# Fitting a minibinder around a phenylalanine

A phenylalanine at the start of a helix, with lysine, arginine and glutamate side chains nearby, marks this site on a zinc-binding protein from Methanomicrobiaceae. Facing it is a helical minibinder of 91 residues. Nothing here is measured in the lab: the structures and the binding effects are all computed predictions.

Target sequence: MTDDESPVVLVTCSGISNTGKCTTRAAVQLRQRNPDLIDYHIAASGEGSMAVLEGLDPGSLRVIVIDGCEDFCGRKKAEQCGLVPAGHVVATDCGVVKSGMDEPKFADIEALCRAVKTKMHR

Starting binder: GNPSIEELLEIVKNREASLETILELYKRIVRYLAGDGAKEFLKLIDENFNMAIKDVKSGKESDDEAYNALVRFIEDNEDLVERLKRKREAQ

The predicted pose of the binder on its target:
Amino acid sequence: MTDDESPVVLVTCSGISNTGKCTTRAAVQLRQRNPDLIDYHIAASGEGSMAVLEGLDPGSLRVIVIDGCEDFCGRKKAEQCGLVPAGHVVATDCGVVKSGMDEPKFADIEALCRAVKTKMHR
Amino acid sequence: GNPSIEELLEIVKNREASLETILELYKRIVRYLAGDGAKEFLKLIDENFNMAIKDVKSGKESDDEAYNALVRFIEDNEDLVERLKRKREAQ
Repeated sequence: MTDDESPVVLVTCSGISNTGKCTTRAAVQLRQRNPDLIDYHIAASGEGSMAVLEGLDPGSLRVIVIDGCEDFCGRKKAEQCGLVPAGHVVATDCGVVKSGMDEPKFADIEALCRAVKTKMHR
Repeated sequence: GNPSIEELLEIVKNREASLETILELYKRIVRYLAGDGAKEFLKLIDENFNMAIKDVKSGKESDDEAYNALVRFIEDNEDLVERLKRKREAQ
């Protein structure tokens, strides 16, 4: 962790596809496993998700975007909110295969978690 | 006594035990190292290992892929176990 004073925000796609669900599952896992290191989670597909950041200066945040696929819903949401990503991870770049609306499998969730954790160390 | 995390990883890599046995062994090791501070992580271990077991039983995941993913899970959480152990030692 390179800046202890900056709140860490995970911005996830969180859509209903298997890859979008994978981003939600990974964010939940990462927060449970690293409660002292991750301060906020915003789901791009959720209404009112920006309320979590109310009162915070966007420039003060360390933002990691977790997208399910090349639609980049999480990245687009971060940009719409004036957030500049410090890191960006895409599930389909981690070996997760887009397959409709299936629940993500354990191996895919862990692969995505590993990729995000690597970005957190930069 | 209990194997070390490193010894557990070799058991998993070599497929020397069932997924169910590995689950119980990993939980015992974590509980031994981190005590009561591991309560939330023990729940997470249960959830993830049971998901992997279900994935294999339903054909959603091969045995080989499940074992490999569990190796990664155990490896990726060694830092958490170490933090919990240090927290316990500081009490």

That phenylalanine is the target's Phe106. The binder surrounds it with Asn48, Met51 and Ala52 from helix 3, and Ala69, Leu70 and Phe73 from helix 4. The loop between these helices lies against the target's Lys105, while helix 4 runs on past target residues Glu110, Arg114 and Lys117. Each mutant is compared with its parent, the best design so far.

## The two helices and their connecting loop

The first mutant carries E61M and D76N, and its predicted affinity is higher than the parent's. In the binder's loop, Met61 keeps the glutamate's contacts with target Lys105 and Ala107 and also reaches Phe106. On helix 4, Asn76 gives up a salt bridge to target Arg114, but turns an awkward meeting of negative charges with Glu110 into a hydrogen bond. Either change could be responsible, and both carry forward.

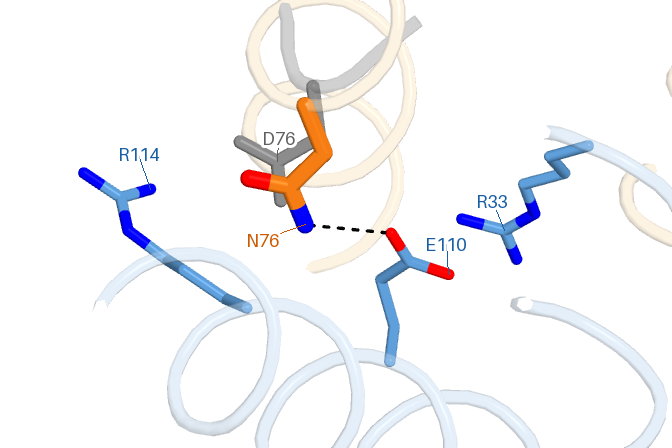
D76N, with the old side chain in gray, the new one in orange, and target Arg33, Glu110 and Arg114 in blue. Throughout, dashed lines are the polar contacts of just the one model drawn; the description keeps to bonds found in a majority of the models.

Next come N48T and R83A, and their predicted consequence for complex formation is a large loss. In the parent, Asn48 hydrogen-bonds to target Gln29 and rests against Phe106, while Arg83 hydrogen-bonds to target Asn34. The shorter replacements may fall short of those partners, though the mutant cannot be placed reliably enough to tell.

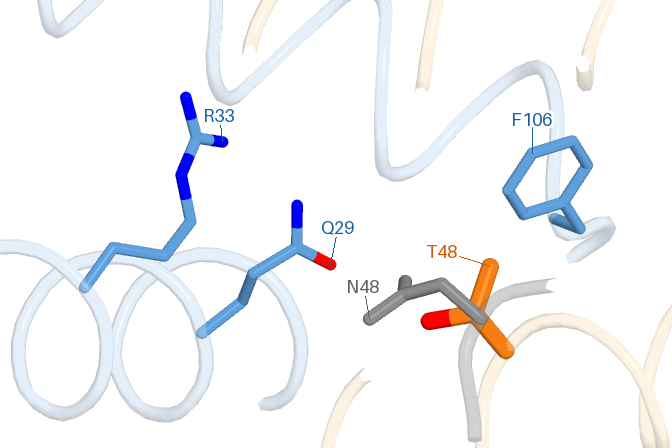
N48T beside target Gln29, Arg33 and Phe106.

With A52F and E75W, the modelled grip is far looser than before, and no convincing complex emerges. The binder's small Ala52 sits directly against target Phe106, where another ring may not fit. Tryptophan at binder position 75 also removes the charge that pairs with target Arg114.

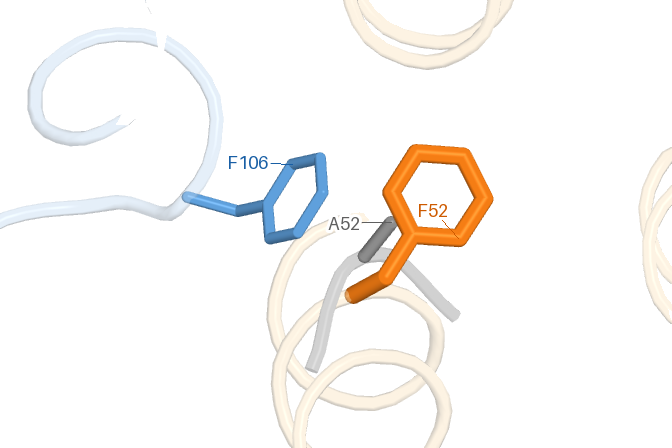
A52F next to target Phe106.

The L19M, L44V and D55Q mutant has a higher predicted affinity than its parent. On helix 3, Asp55 already hydrogen-bonds to the backbone of target Phe106, and Gln55 adds the backbone of Pro104, plausibly because an amide can donate hydrogen bonds as well as accept them. The binder's Val44 keeps target Arg33 but loses Gln32, and position 19 on helix 2 makes no lasting target contact in either form. All three changes are kept.

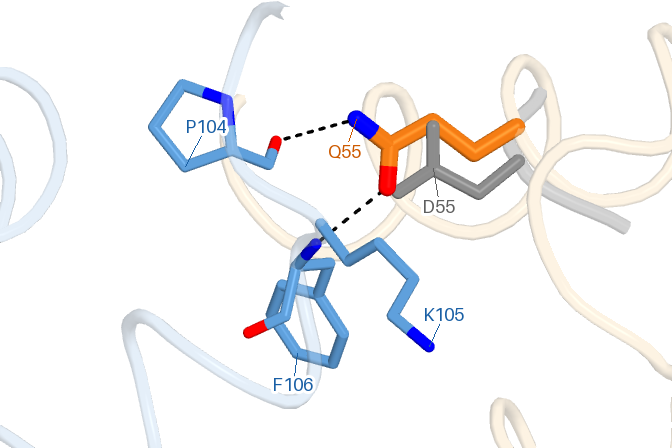
D55Q with target Pro104, Lys105 and Phe106.

For Q55R and L70Q, the computed result is a large loss of binding. The mutant's placement is uncertain, so the clues come from the parent. Arginine may be unable to reproduce Gln55's hydrogen bonds to the target backbone, and glutamine puts a polar group where the binder's Leu70 touches target Phe106.

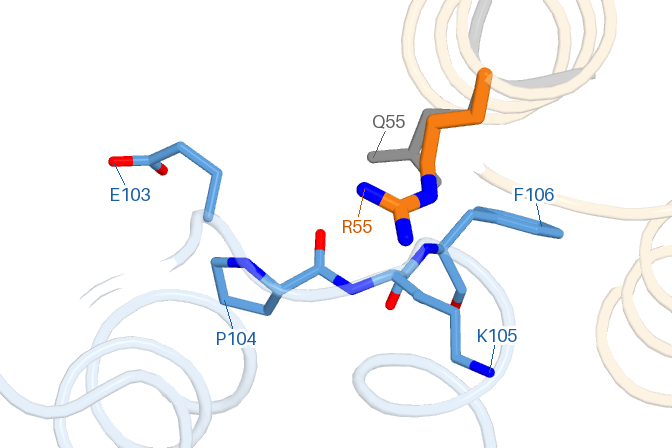
Q55R overlaid on the parent's pose, with target Glu103, Pro104, Lys105 and Phe106.

K60R with N76H leaves the predicted grip much looser. The loop's Arg60 keeps a hydrogen bond to the backbone of target Glu103 and gains a salt bridge to Asp102, but no longer lies against Lys105. The binder's His76 makes the same contacts as the asparagine, while its Arg83 lets go of target Asn34. These modest shifts do not readily explain so large a drop.

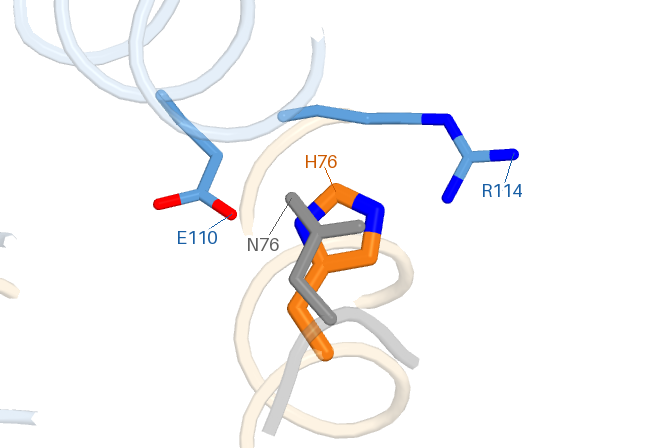
N76H beside target Glu110 and Arg114.

## Along the face of helix 4

The expected affinity of the A69L and R72H mutant is far below the parent's, with no dependable binding arrangement. The binder's Ala69 tucks against target Phe106 and Ala107, so leucine may crowd that spot. Replacing Arg72, which lies along target Glu110 and Arg114, could also contribute.

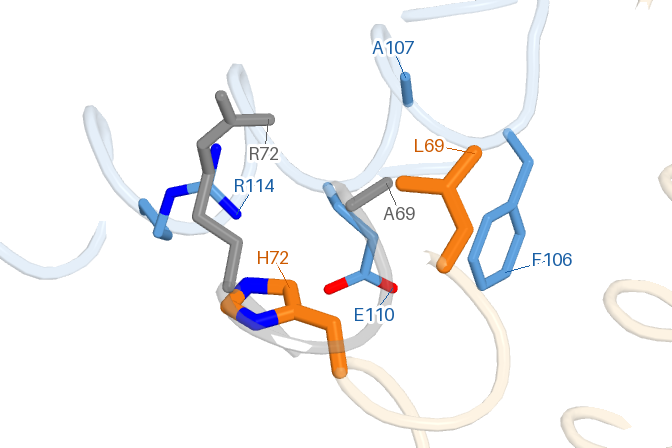
A69L and R72H with target Phe106, Ala107, Glu110 and Arg114.

Combining E47D, E65A and R83F brings a large predicted loss in complex formation. The parent's Glu47, on helix 3, only grazes the target, but its Glu65 forms a salt bridge with target Lys105, and its Arg83 hydrogen-bonds to target Asn34. Alanine and phenylalanine side chains can supply neither link, which may be why the mutant finds no clear position.

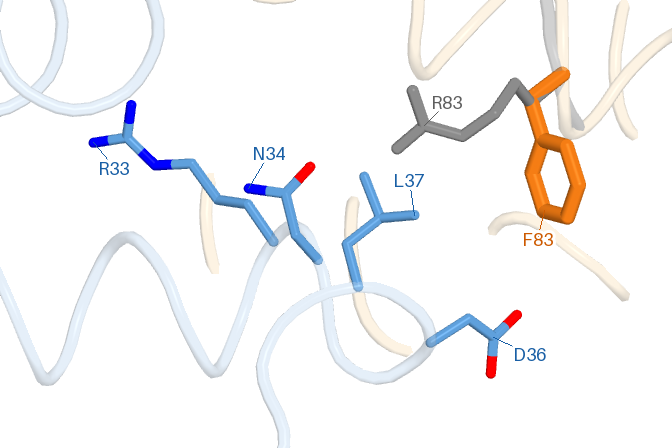
R83F superimposed on the parent's pose, near target Arg33, Asn34, Asp36 and Leu37.

The V44L, R72K and F73E mutant is predicted to hold the target far more loosely, and its geometry is unresolved. The first two changes are chemically mild. The third puts a carboxylate where the binder's Phe73 nestles among target Arg33, Phe106 and Glu110. Losing the ring and approaching a like charge are plausible costs.

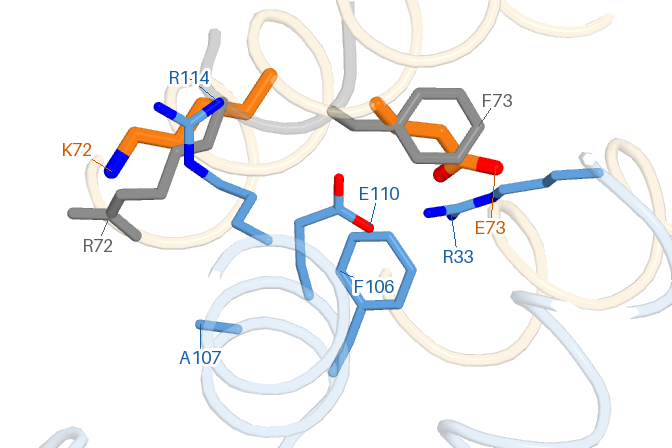
F73E and R72K with target Arg33, Phe106, Ala107, Glu110 and Arg114.

With V44N, A52I and F73R, computed affinity is much lower, and there is no trustworthy structure to inspect. Arginine might in principle pair with target Glu110, but it replaces the ring beside Phe106. The binder also gains bulk at position 52 and polarity where Val44 meets target Arg33, so the blame cannot be divided.

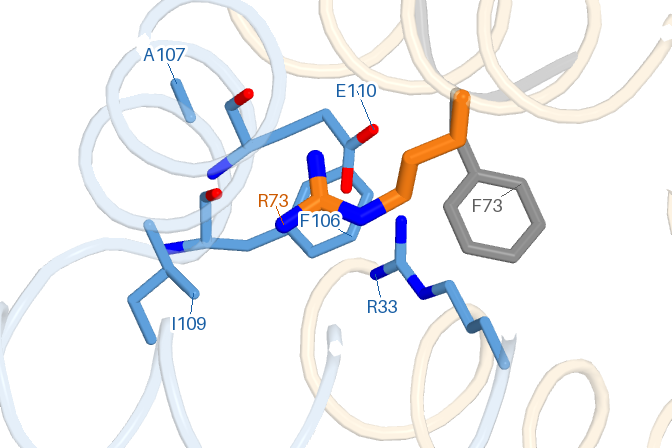
F73R placed on the parent's pose, among target Arg33, Phe106, Ala107, Ile109 and Glu110.

E65Q, F73K and L80Y together produce a steep loss in predicted binding and leave the docking uncertain. The binder forfeits its salt bridge to target Lys105 and alters the side chain at position 80, which leans on target Arg33. Once again a charged residue replaces the binder's Phe73, suggesting that the ring matters, although no mutant changes it alone.

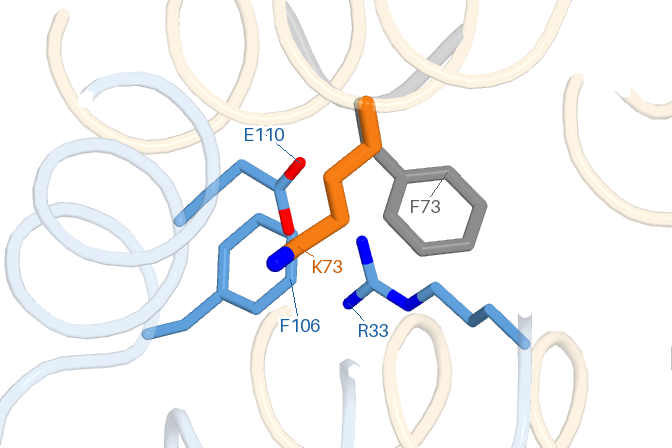
F73K overlaid on the parent's pose, with target Arg33, Phe106 and Glu110.

The modelled grip of the E47L and F73W mutant is looser than the parent's. Trp73 retains the phenylalanine's neighbours and adds a hydrogen bond to target Glu110, while Leu47 makes no consistent contact. Elsewhere, the binder's Arg72 stops resting on target Arg114, and its Arg83 loses target Asn34. The larger ring may nudge helix 4 enough to outweigh the new bond.

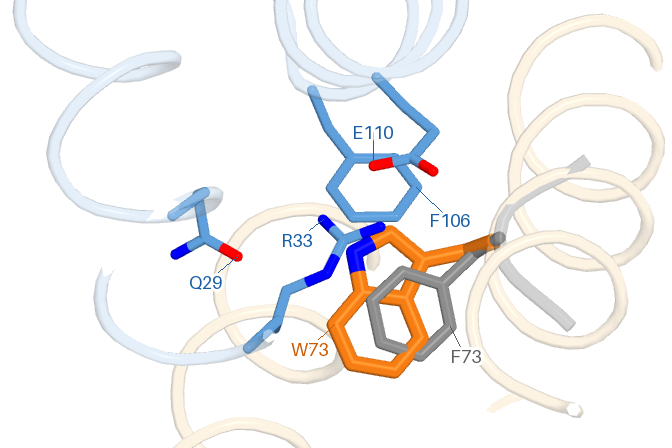
F73W amid target Gln29, Arg33, Phe106 and Glu110.

## The charged edge and the pocket around Phe106

For R72I with L80R, predicted affinity is higher than the parent's. Ile72 still lies against target Glu110 and Arg114, without holding a positive charge beside the latter. Arg80 keeps the leucine's contact with target Arg33, hydrogen-bonds to its backbone, touches Pro35 and forms a salt bridge with Asp36. The binder's Arg83 also engages target Asp36 and Leu37, although its Lys87 loses Asp36 and its Val44 loses Arg33. Better placement of positive charge is a likely explanation, and both changes join the parent.

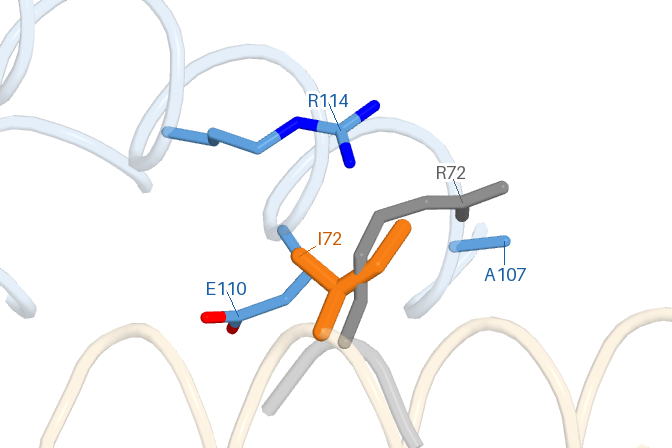
R72I beside target Ala107, Glu110 and Arg114.

The computed effect of N48D, L70F and R83Y on complex formation is a loss. The parent's Asn48 hydrogen-bonds to target Gln29 and Arg33 and touches Phe106. Aspartate trades these for a salt bridge to Arg33 and brings a negative charge near target Glu110. The binder's Phe70 still meets target Phe106, but Tyr83 merely rests on target Asp36, without the arginine's salt bridge or its hydrogen bond to Asn34.

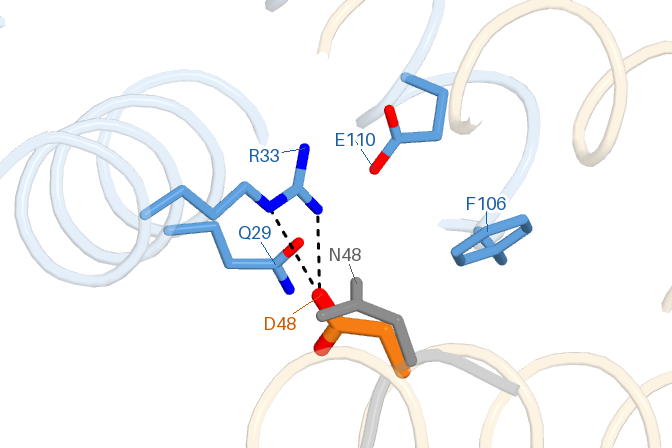
N48D with target Gln29, Arg33, Phe106 and Glu110.

K60L and L70D make the predicted grip far looser, with no well-defined complex. A leucine side chain cannot replace the hydrogen bond from the binder's Lys60 to the backbone of target Glu103. Aspartate at binder position 70 would set a charge against target Phe106, where shedding water is probably costly.

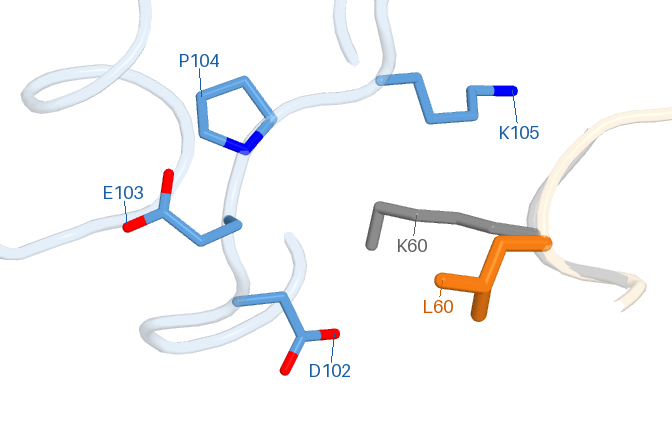
K60L superimposed on the parent's pose, with target Asp102, Glu103, Pro104 and Lys105.

The E47L and L70T mutant has a lower expected affinity than its parent. Binder position 47 only skims the target before and after, whereas Thr70 scarcely reaches the target's Phe106, which leucine contacts well. That thinner contact is the likelier cause, though E47L is never tested alone.

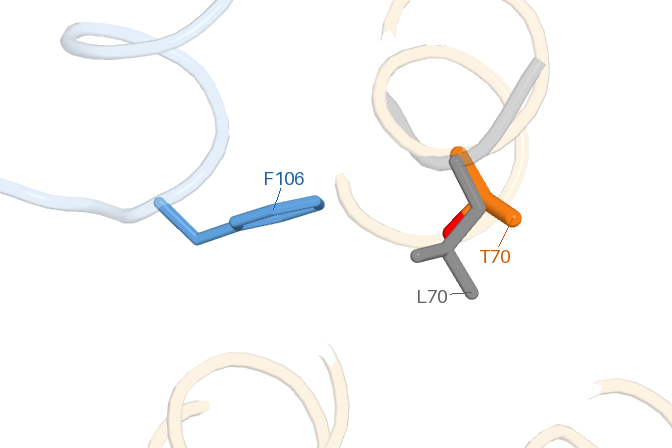
L70T next to target Phe106.

## What this target wants

The best design overall is the one reached with R72I and L80R, which also inherits L19M, L44V, D55Q, E61M and D76N. It is predicted to bind far better than the starting design, and its interface is modelled with confidence.

Final binder: GNPSIEELLEIVKNREASMETILELYKRIVRYLAGDGAKEFLKVIDENFNMAIKQVKSGKMSDDEAYNALVIFIENNEDRVERLKRKREAQ

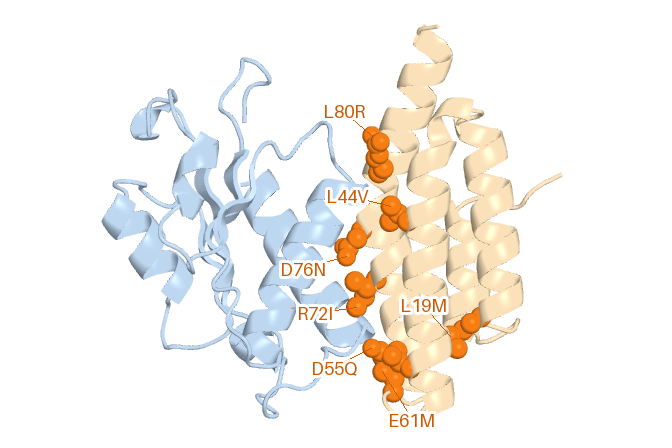
The whole final complex, with the target in pale blue, the binder in pale orange and the side chains that differ from the start as orange spheres.

The predictions favor a snug, mostly nonpolar pocket for the target's Phe106: alanines at binder positions 52 and 69, methionines at 51 and 61, leucine at 70 and phenylalanine at 73. Around it they favor neutral amides, with Asn48 bonding to target Gln29 and Arg33, Gln55 to the target backbone, and Asn76 to target Glu110. The binder's uncharged Ile72 suits the mixed charges of target Glu110 and Arg114.

Charges are favored at the rim, where they have partners. The binder's Lys60 meets the backbone of target Glu103, its Glu65 and Asp79 pair with target Lys105 and Lys117, and its Arg80 and Arg83 converge on target Asp36.

The predictions argue against bulk at binder positions 52 and 69, polar residues at 70, charges at 48 or 73, and giving up the arginine at 83. Since every mutant combines changes, these preferences are inferences from the overall pattern.